# Designing a Minibinder Against an Rrf2 Family Transcriptional Regulator

The target is an Rrf2 family transcriptional regulator from *Desulfuribacillus stibiiarsenatis*, and the binder is a 75-residue minibinder.

Target sequence: MLQLTKQGDYAIRTVIELSKQIPNAVVPTKQIASAQNIPEVYLTKIVQMLVRSGILETIRGARGGVRLLRNPKELNFRHVIEAVEGPIALNRCIESSMRCDRTQTCDTHPAWKTINQKLIEELEKVTFDTLIKHK

Starting binder sequence: MDDDDEIELELMLRYAGDRQIEKHLAFLRDLKDVVDRNGGSSEDARSFLRFLERFIRALQRVLREREAEEAMDNG

Structure prediction before any mutation:
Amino acid sequence: MLQLTKQGDYAIRTVIELSKQIPNAVVPTKQIASAQNIPEVYLTKIVQMLVRSGILETIRGARGGVRLLRNPKELNFRHVIEAVEGPIALNRCIESSMRCDRTQTCDTHPAWKTINQKLIEELEKVTFDTLIKHK
Amino acid sequence: MDDDDEIELELMLRYAGDRQIEKHLAFLRDLKDVVDRNGGSSEDARSFLRFLERFIRALQRVLREREAEEAMDNG
């Protein structure tokens, strides 16, 4: 099932904020939280997920924060959403093959797979570089 | 998403429950809001917004059709 939660929203905002910076900038997490109106408790969890996925890294110390590891010209919405929400699936049966103990309701209509692929393709077209251009 | 894709989506959605459709609506609306707030005049962002708007309209249309069918069955 497709599940964009507050985590997905906040993850996208976090990467947008980092994408606005010069390459390799280290941005304090409080700055991201303030600039994007993200509760700090959620931001801590979001950062951990994005680090785990290789999208950003943490820098320790008094001048520490987070740094984007992926090029905004190549990083897209699918990358960020899947990092915090897991694989994109419009139907539960597509996402959880282990839960196919439901009889015919677990048989995904082929059209669900087609539309799910189109959604993924559209999410892949939106890179973070394109979002911040022409401001 | 072209007109044929939208028609196919609506046909497929006849097999989805209302709550599943409502969850997809909430997701797509949130995503649209993020792109609206942060996408400038980029053509890729505008194209994505058009895709989202068509997807959202297809979902809403299916829900409205179901509400009308239920009202006729009850009345």
């Amino acid at each position: 099932m497709l599940q964009l939660t507050k985590q997905g929203d906040y993850a996208i905002r976090t990467v947008i904020e980092l994408s606005k910076q010069i390459p390799n900038a280290v941005v304090p997490t409080k700055q991201i939280a303030s600039a994007q109106n993200i509760p700090e408790v959620y931001l801590t969890k979001i950062v951990q997920m994005l680090v785990r996925s290789g999208i950003l890294e943490t820098i320790r110390g008094a001048r520490g924060g987070v740094r984007l590891l992926r090029n905004p010209k190549e990083l897209n919405f699918r990358h960020v959403i899947e990092a915090v929400e897991g694989p994109i699936a419009l139907n539960r049966c597509i996402e959880s093959s282990m839960r196919c103990d439901r009889t015919q309701t677990c048989d995904t209509h082929p059209a669900w797979k087609t539309i799910n692929q189109k959604l993924i393709e559209e999410l892949e077209k939106v890179t973070f570089d394109t979002l911040i251009k022409h401001k | 998403m072209d007109d044929d894709d939208e028609i196919e989506l609506e046909l497929m959605l006849r097999y989805a429950g209302d709550r599943q459709i409502e969850k997809h609506l909430a997701f797509l609306r949130d995503l649209k809001d993020v792109v609206d707030r942060n996408g400038g005049s980029s053509e890729d962002a505008r194209s994505f917004l058009r895709f989202l708007e068509r997807f959202i309209r297809a979902l809403q249309r299916v829900l409205r059709e179901r509400e009308a069918e239920e009202a006729m069955d009850n009345g």

Everything below was computed: the structures are models, and each outcome is a prediction rather than a laboratory measurement.

## F27A/V34N

Both edits fell in helix 2 of the binder. In the starting design, F27 packed against the target's L4, while V34 lightly touched the target's D9, I12 and I16. The edits replaced an aromatic ring with a methyl group and a small greasy residue with a polar one.

F27A/V34N probably impaired binding, according to the prediction, so the starting design remained the running best. The variant's contacts could not be modelled reliably. A likely reason is the loss of greasy surface at both positions, though their shares cannot be separated.

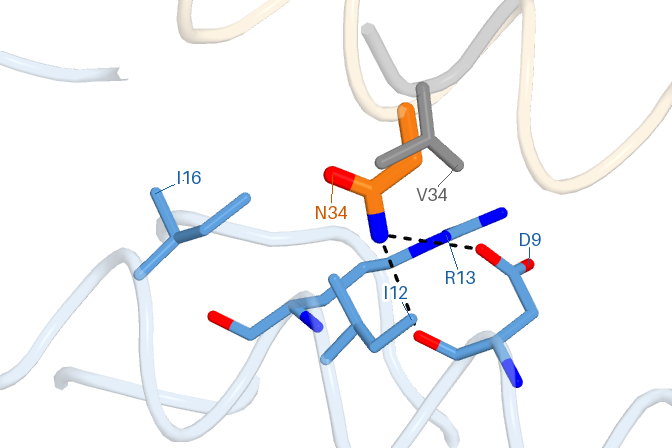
Close-up of V34N near the target's D9, I12, R13 and I16, with the old side chain in gray, the new one in orange and the target's residues in blue. These views use one predicted model apiece and draw its polar contacts as dashes; a bond that most other predictions lack is treated as absent in the text.

## L13I/F51A/F55L

L13, in helix 1, packed on the target's W112. In helix 3, F51 lay against L119 and E122, and F55 against I115. All three edits kept the side chains nonpolar, but F51A and F55L removed aromatic rings.

Entry for the L13I/F51A/F55L variant. Predicted verdict: impaired binder. It was set aside, and its interface was too uncertain to read. The smaller side chains at 51 and 55 may have covered the target less well, but no single edit can be blamed.

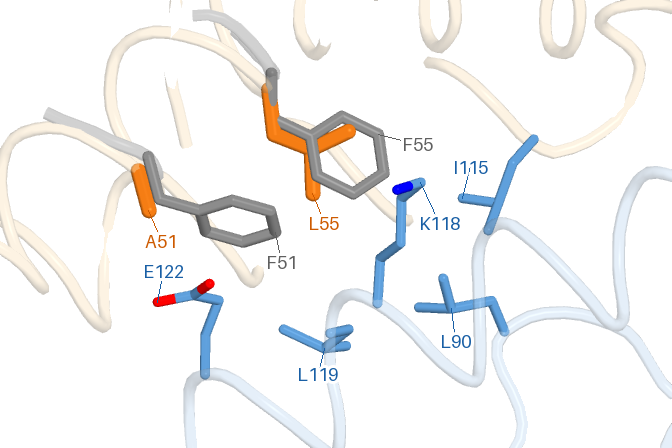
Close-up of F51A and F55L near the target's L90, I115, K118, L119 and E122.

## E8M

E8 sat in helix 1 and had no steady contact with the target. The edit exchanged its negative charge for a long, greasy side chain.

E8M was predicted to be binding-neutral, and the running best was kept. M8 now packed on the target's A111, D5 reached I115 and F55 reached L90. Against that, L9 lost I115 and A16 lost W112. The gains and losses may simply have offset each other.

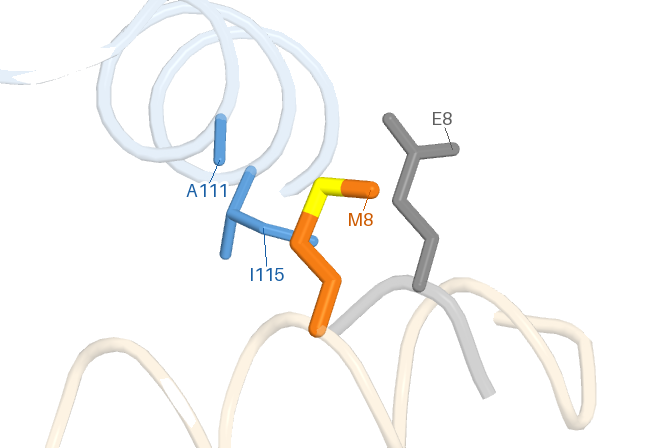
Close-up of E8M near the target's A111 and I115.

## F27P/V34H

The same two helix 2 positions changed again, still from the starting design: F27, packed on the target's L4, and V34, which grazed D9, I12 and I16. This time proline and histidine went in.

Consider F27P/V34H. Relative to the running best, the predicted affinity for the target was lowered, and the variant was dropped. It gave no trustworthy contacts. Proline is a poor fit inside a helix and also lacks the lost aromatic ring, so it may have contributed, as may the more polar residue at 34.

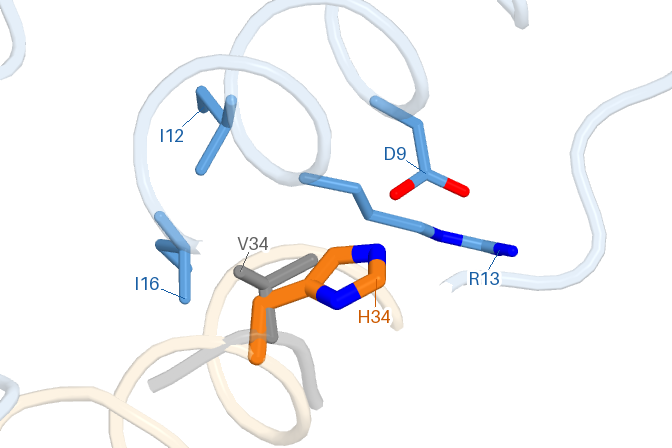
Close-up of V34H, with the variant laid onto the earlier design's pose, near the target's D9, I12, R13 and I16.

## A45V/F48Y

Both positions lay in helix 3. A45 only brushed the target's L131. F48 was far more engaged, packing on F77, E122, L123 and V126. The edits enlarged A45 and added a hydroxyl to the ring at 48.

Quick pass on A45V/F48Y: the prediction suggested that it hurt binding. The starting design stayed in place, and the new contacts could not be resolved with confidence. One possibility is that the polar hydroxyl suited the greasy surroundings of 48 poorly, but the added bulk at 45 could also matter.

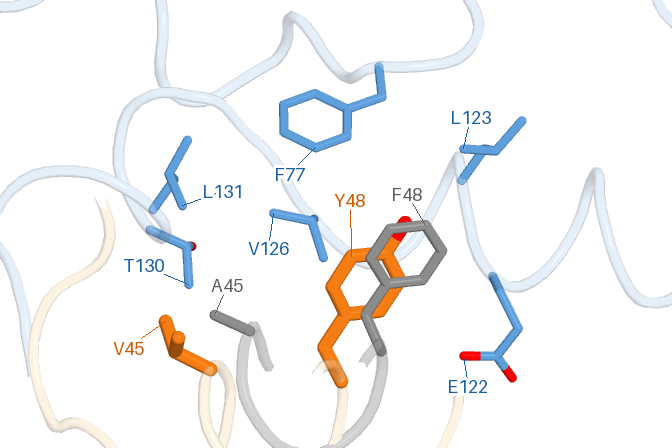
Close-up of A45V and F48Y near the target's F77, E122, L123, V126, T130 and L131.

## A16L/V34M

A16, in the loop between helices 1 and 2, packed on the target's W112. V34, in helix 2, had its light touch on D9, I12 and I16. Both edits installed larger nonpolar side chains.

A16L/V34M probably improved binding, by the model's estimate, and both edits were carried forward. L16 still packed on W112, while M34 now packed on I12. Elsewhere, F27 added I81 and M12 added T108, although L13 lost W112. More greasy surface against greasy target residues is a reasonable explanation, shared between the two edits.

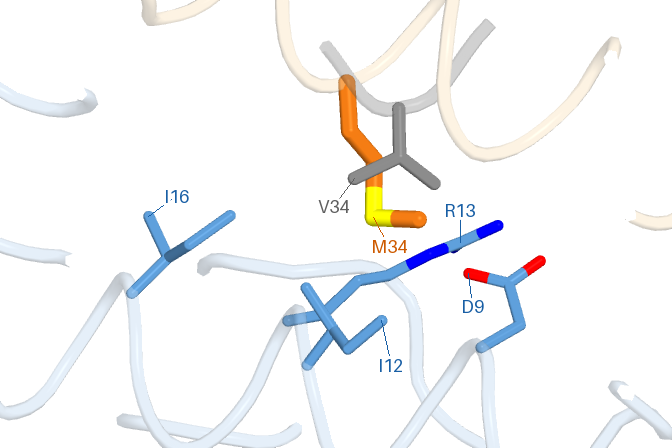
Close-up of V34M near the target's D9, I12, R13 and I16.

## M1I/L31D/V35I

From the new running best, M1 had no steady contact with the target. L31 and V35, both in helix 2, packed on F77, and V35 also met L131. The edits made M1 and V35 isoleucine and gave position 31 a negative charge.

Entry for the M1I/L31D/V35I variant. Predicted verdict: impaired binder, by a large margin. The running best held, and the variant's pose was unreliable. The charge introduced beside F77 is the most plausible culprit, though the edits were not tested apart.

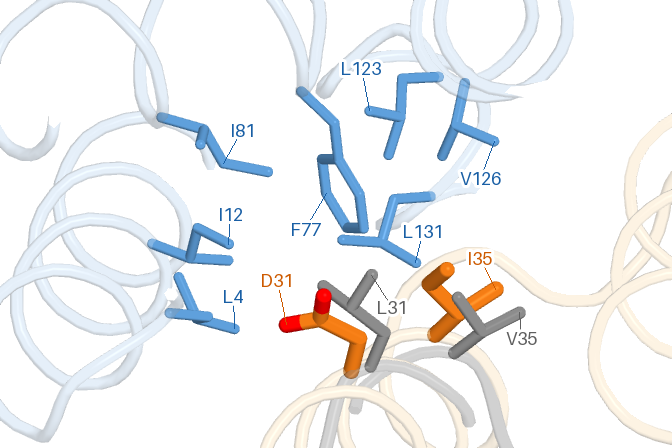
Close-up of L31D and V35I, with the variant laid onto the earlier design's pose, near the target's L4, I12, F77, I81, L123, V126 and L131.

## E8Q/F48I/F51G

E8 brushed the target's A111 and I115. F48 packed on F77, E122, L123 and V126, and F51 on L119 and E122. The edits neutralized E8, turned F48 into a smaller nonpolar residue, and left no side chain at 51.

E8Q/F48I/F51G was predicted to be a large loss for binding, so nothing was carried forward. No dependable interface emerged. Two aromatic rings vanished from helix 3 at once, which probably cost much nonpolar contact.

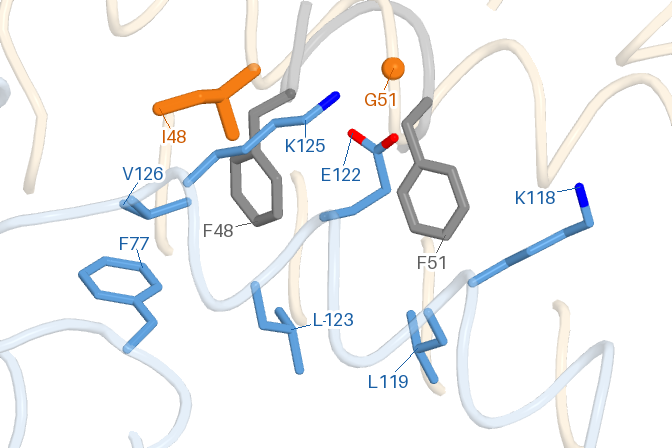
Close-up of F48I and F51G near the target's F77, K118, L119, E122, L123, K125 and V126.

## L9F/N38I/F48H

L9, in helix 1, packed on the target's I115. N38, at the end of helix 2, met I16 and L131. F48 kept its four partners: F77, E122, L123 and V126. The edits enlarged L9, made N38 nonpolar and made F48 more polar.

Consider L9F/N38I/F48H. Relative to the running best, the predicted affinity was lowered greatly, and the variant was discarded. Its contacts were too uncertain to interpret. Histidine's polarity may have suited the site of F48 badly, but all three edits remain suspects.

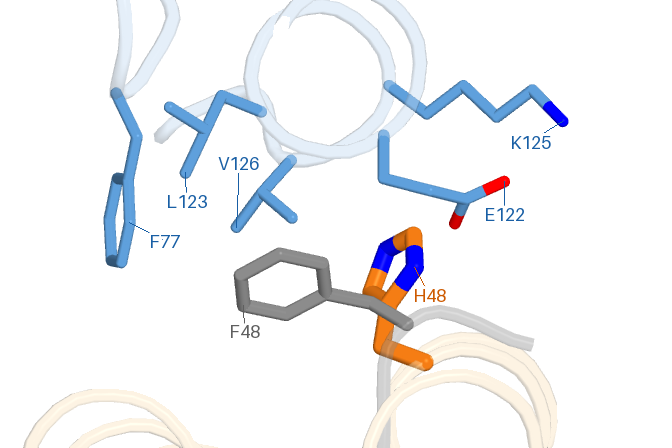
Close-up of F48H near the target's F77, E122, L123, K125 and V126.

## E8D/L31F

E8 lightly touched the target's A111 and I115, and L31 packed on F77. E8D shortened an acidic side chain while keeping its charge. L31F replaced leucine with a bulkier aromatic.

Quick pass on E8D/L31F: it seemed to hurt binding badly, as predicted. The running best was unchanged, and the variant could not be placed confidently. Phenylalanine may have been too large for the space leucine occupied, but the pairing leaves that unproven.

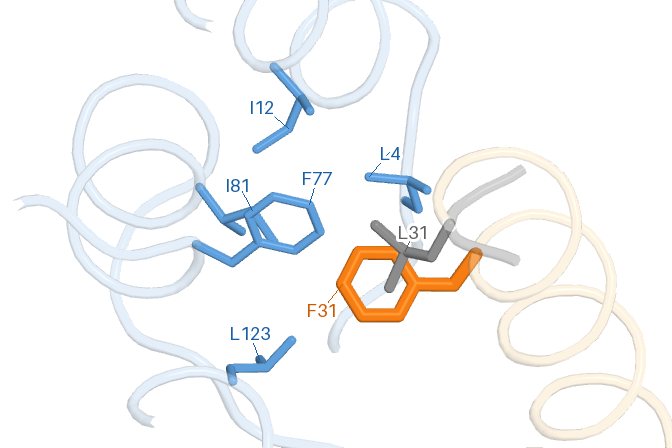
Close-up of L31F near the target's L4, I12, F77, I81 and L123.

## N38Y

N38 packed on the target's I16 and L131. This single edit replaced it with a much larger, aromatic side chain that still carried a polar group.

N38Y probably impaired binding severely, in the model's view, and asparagine was retained. With no reliable pose, the contacts cannot explain the drop. Tyrosine's size is a possible cause, and because nothing else changed, the loss does belong to this edit.

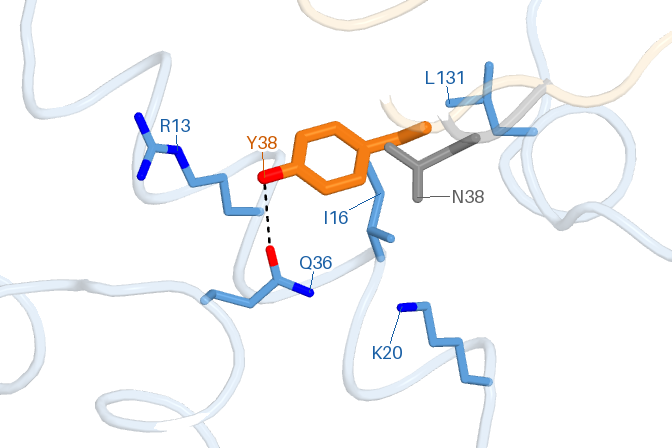
Close-up of N38Y near the target's R13, I16, K20, Q36 and L131.

## M12I/F27M

M12, in helix 1, packed on the target's T108, A111, W112 and I115. F27, in helix 2, packed on L2, L4 and I81. The edits gave 12 a shorter, branched side chain and 27 a flexible one without a ring.

Entry for the M12I/F27M variant. Predicted verdict: impaired binder, and strongly so. The running best survived, and the variant's interface stayed unresolved. Isoleucine may reach less far than methionine, and methionine lacks phenylalanine's ring, so either edit could have contributed.

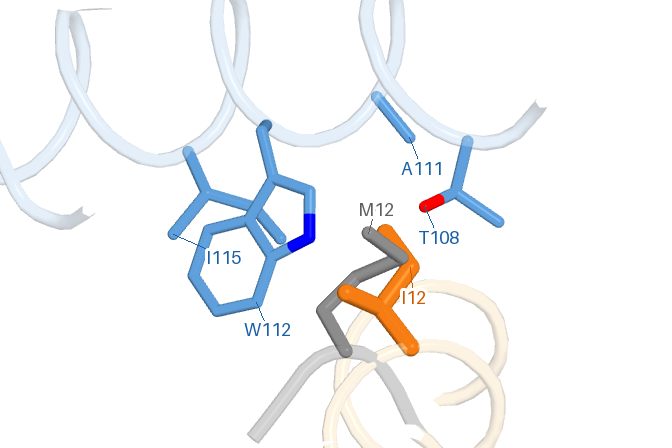
Close-up of M12I near the target's T108, A111, W112 and I115.

## L16W/Q20I/L28F

L16, in the loop, packed on the target's W112. Q20 and L28, both in helix 2, had no steady target contact. The edits put large aromatics at 16 and 28 and a nonpolar side chain at 20.

L16W/Q20I/L28F was predicted to be a large gain for binding, and all three edits joined the running best. W16 packed on L90 as well as W112, and F28 reached L4 and L119. I20 still had no steady contact. The broader aromatic surfaces probably helped, though the gain belongs to the set.

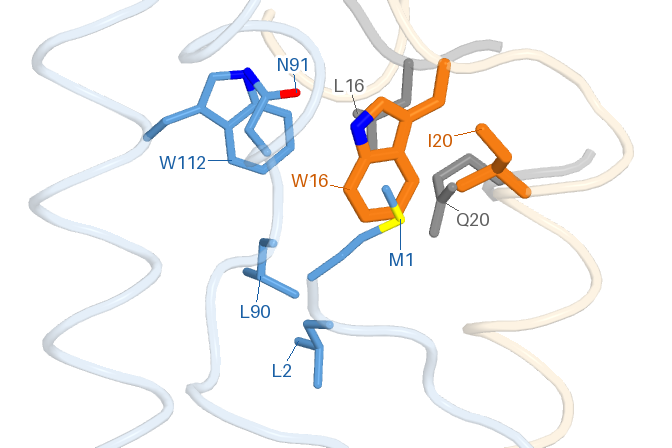
Close-up of L16W and Q20I near the target's M1, L2, L90, N91 and W112.

## G17N

G17 sat beside W16 in the loop and made no steady contact with the target. The edit gave this position a polar, uncharged side chain.

Consider G17N. Relative to the running best, the predicted affinity was raised, and N17 was carried forward. It packed on the target's E95 and formed a hydrogen bond with it. W16 also gained a side-chain hydrogen bond to the backbone of L90. A polar partner for E95 is a sensible explanation, and here a single edit earned the credit.

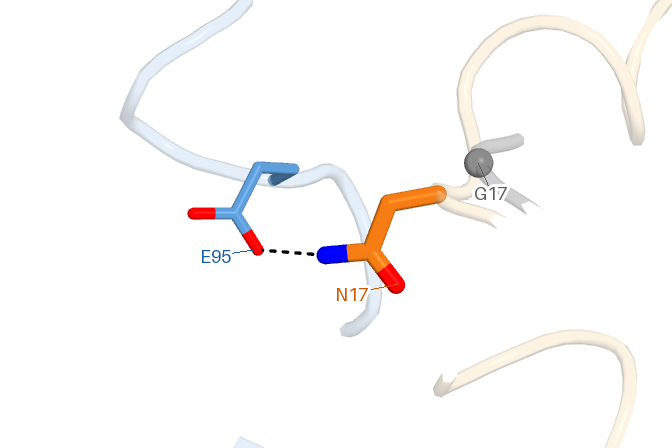
Close-up of G17N near the target's E95.

## L9E/D44A

L9 packed on the target's I115, and D44, at the start of helix 3, packed on K125. The edits put a negative charge at 9 and removed one at 44.

Quick pass on L9E/D44A: the prediction was that it hurt binding heavily. The running best stayed put, and the variant's contacts were not dependable. Charge beside I115 and the loss of an acidic neighbor for K125 both look unfavorable, but their effects were not separated.

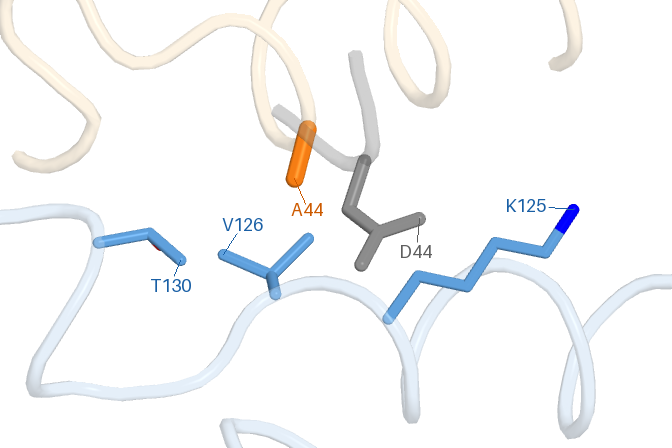
Close-up of D44A near the target's K125, V126 and T130.

## F48L

F48 packed on the target's F77, E122, L123 and V126, and its backbone hydrogen-bonded to E122. This single edit kept the position nonpolar but removed the ring.

F48L probably impaired binding, the model indicated, and phenylalanine was kept. L48 still packed on all four residues, but the backbone hydrogen bond was gone and the binder's pose shifted. W16 lost its hydrogen bond to L90 and its contact with C93. Leucine's smaller, non-aromatic side chain may have held this site less firmly.

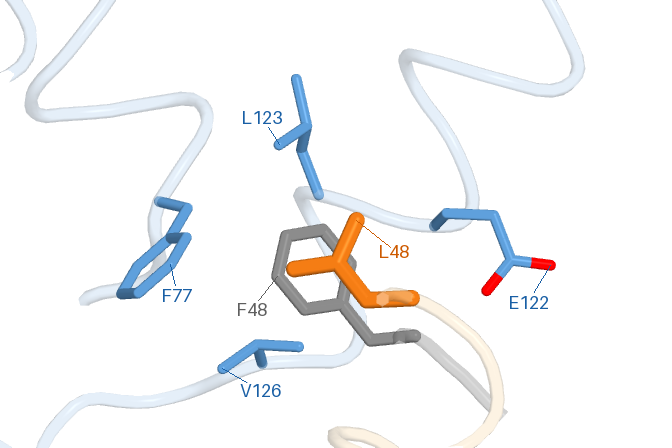
Close-up of F48L near the target's F77, E122, L123 and V126.

## N38Y/F48L

N38 now packed on the target's L131 alone, and F48 had the same partners as before. Two edits already seen singly were combined.

Entry for the N38Y/F48L variant. Predicted verdict: impaired binder. Neither edit was carried forward. Y38 did hydrogen-bond to D9 and R13 and pack on I12, R13 and I16, but L48 lost F77, and the shifted pose cost D5 its contact with K118. New contacts at one position apparently did not repay losses elsewhere.

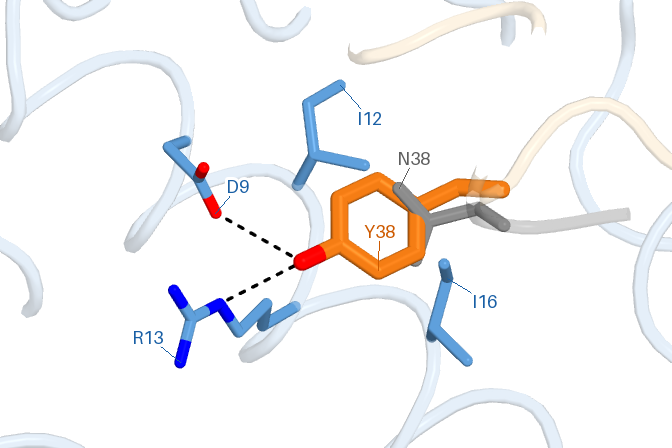
Close-up of N38Y, with the old binder laid onto the new pose, near the target's D9, I12, R13 and I16.

## The overall best

The best design was the G17N variant, which carried A16W, G17N, Q20I, L28F and V34M relative to the start. It was predicted to be a far better binder than the starting design.

Final binder sequence: MDDDDEIELELMLRYWNDRIIEKHLAFFRDLKDMVDRNGGSSEDARSFLRFLERFIRALQRVLREREAEEAMDNG

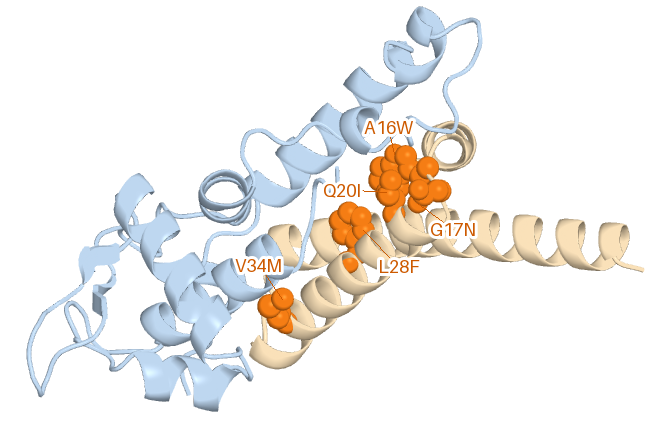
The whole final complex, with the target in pale blue, the binder in pale orange, and the side chains that differ from the start as orange spheres.

## What this target wants from a binder

The predictions favored broad nonpolar contact, with polar groups only where the target offers a partner. At 16, in the loop, large greasy side chains accompanied both gains, ending with tryptophan against L90, C93 and W112. Next to it, asparagine at 17 suited E95, the clearest credit for any single gain.

In helix 2, F27 met L4, G8, D9 and I81, and every replacement tried there came in a losing combination. Methionine at 34 suited I12, R13 and I16, whereas variants with asparagine or histidine there fared worse. Leucine is the safer choice at 31, beside I12 and F77, since the variants carrying aspartate or phenylalanine both lost heavily. Phenylalanine at 28 came with a large gain, but a shared one.

In helix 3, F48 is best left alone: leucine by itself was unfavorable, and tyrosine, isoleucine and histidine all appeared in losing variants. F51 likewise looks worth keeping. In helix 1, L9 and M12 supply nonpolar contact around I115, and D5 pairs its charge with K118.

The predictions advise against tyrosine at 38, and against charge at 9 or 31, though those charges were tested only alongside other edits. E8 tolerated methionine, so not every position demands care. Finally, a new contact is not a gain in itself: it has to come without disturbing the rest of the interface.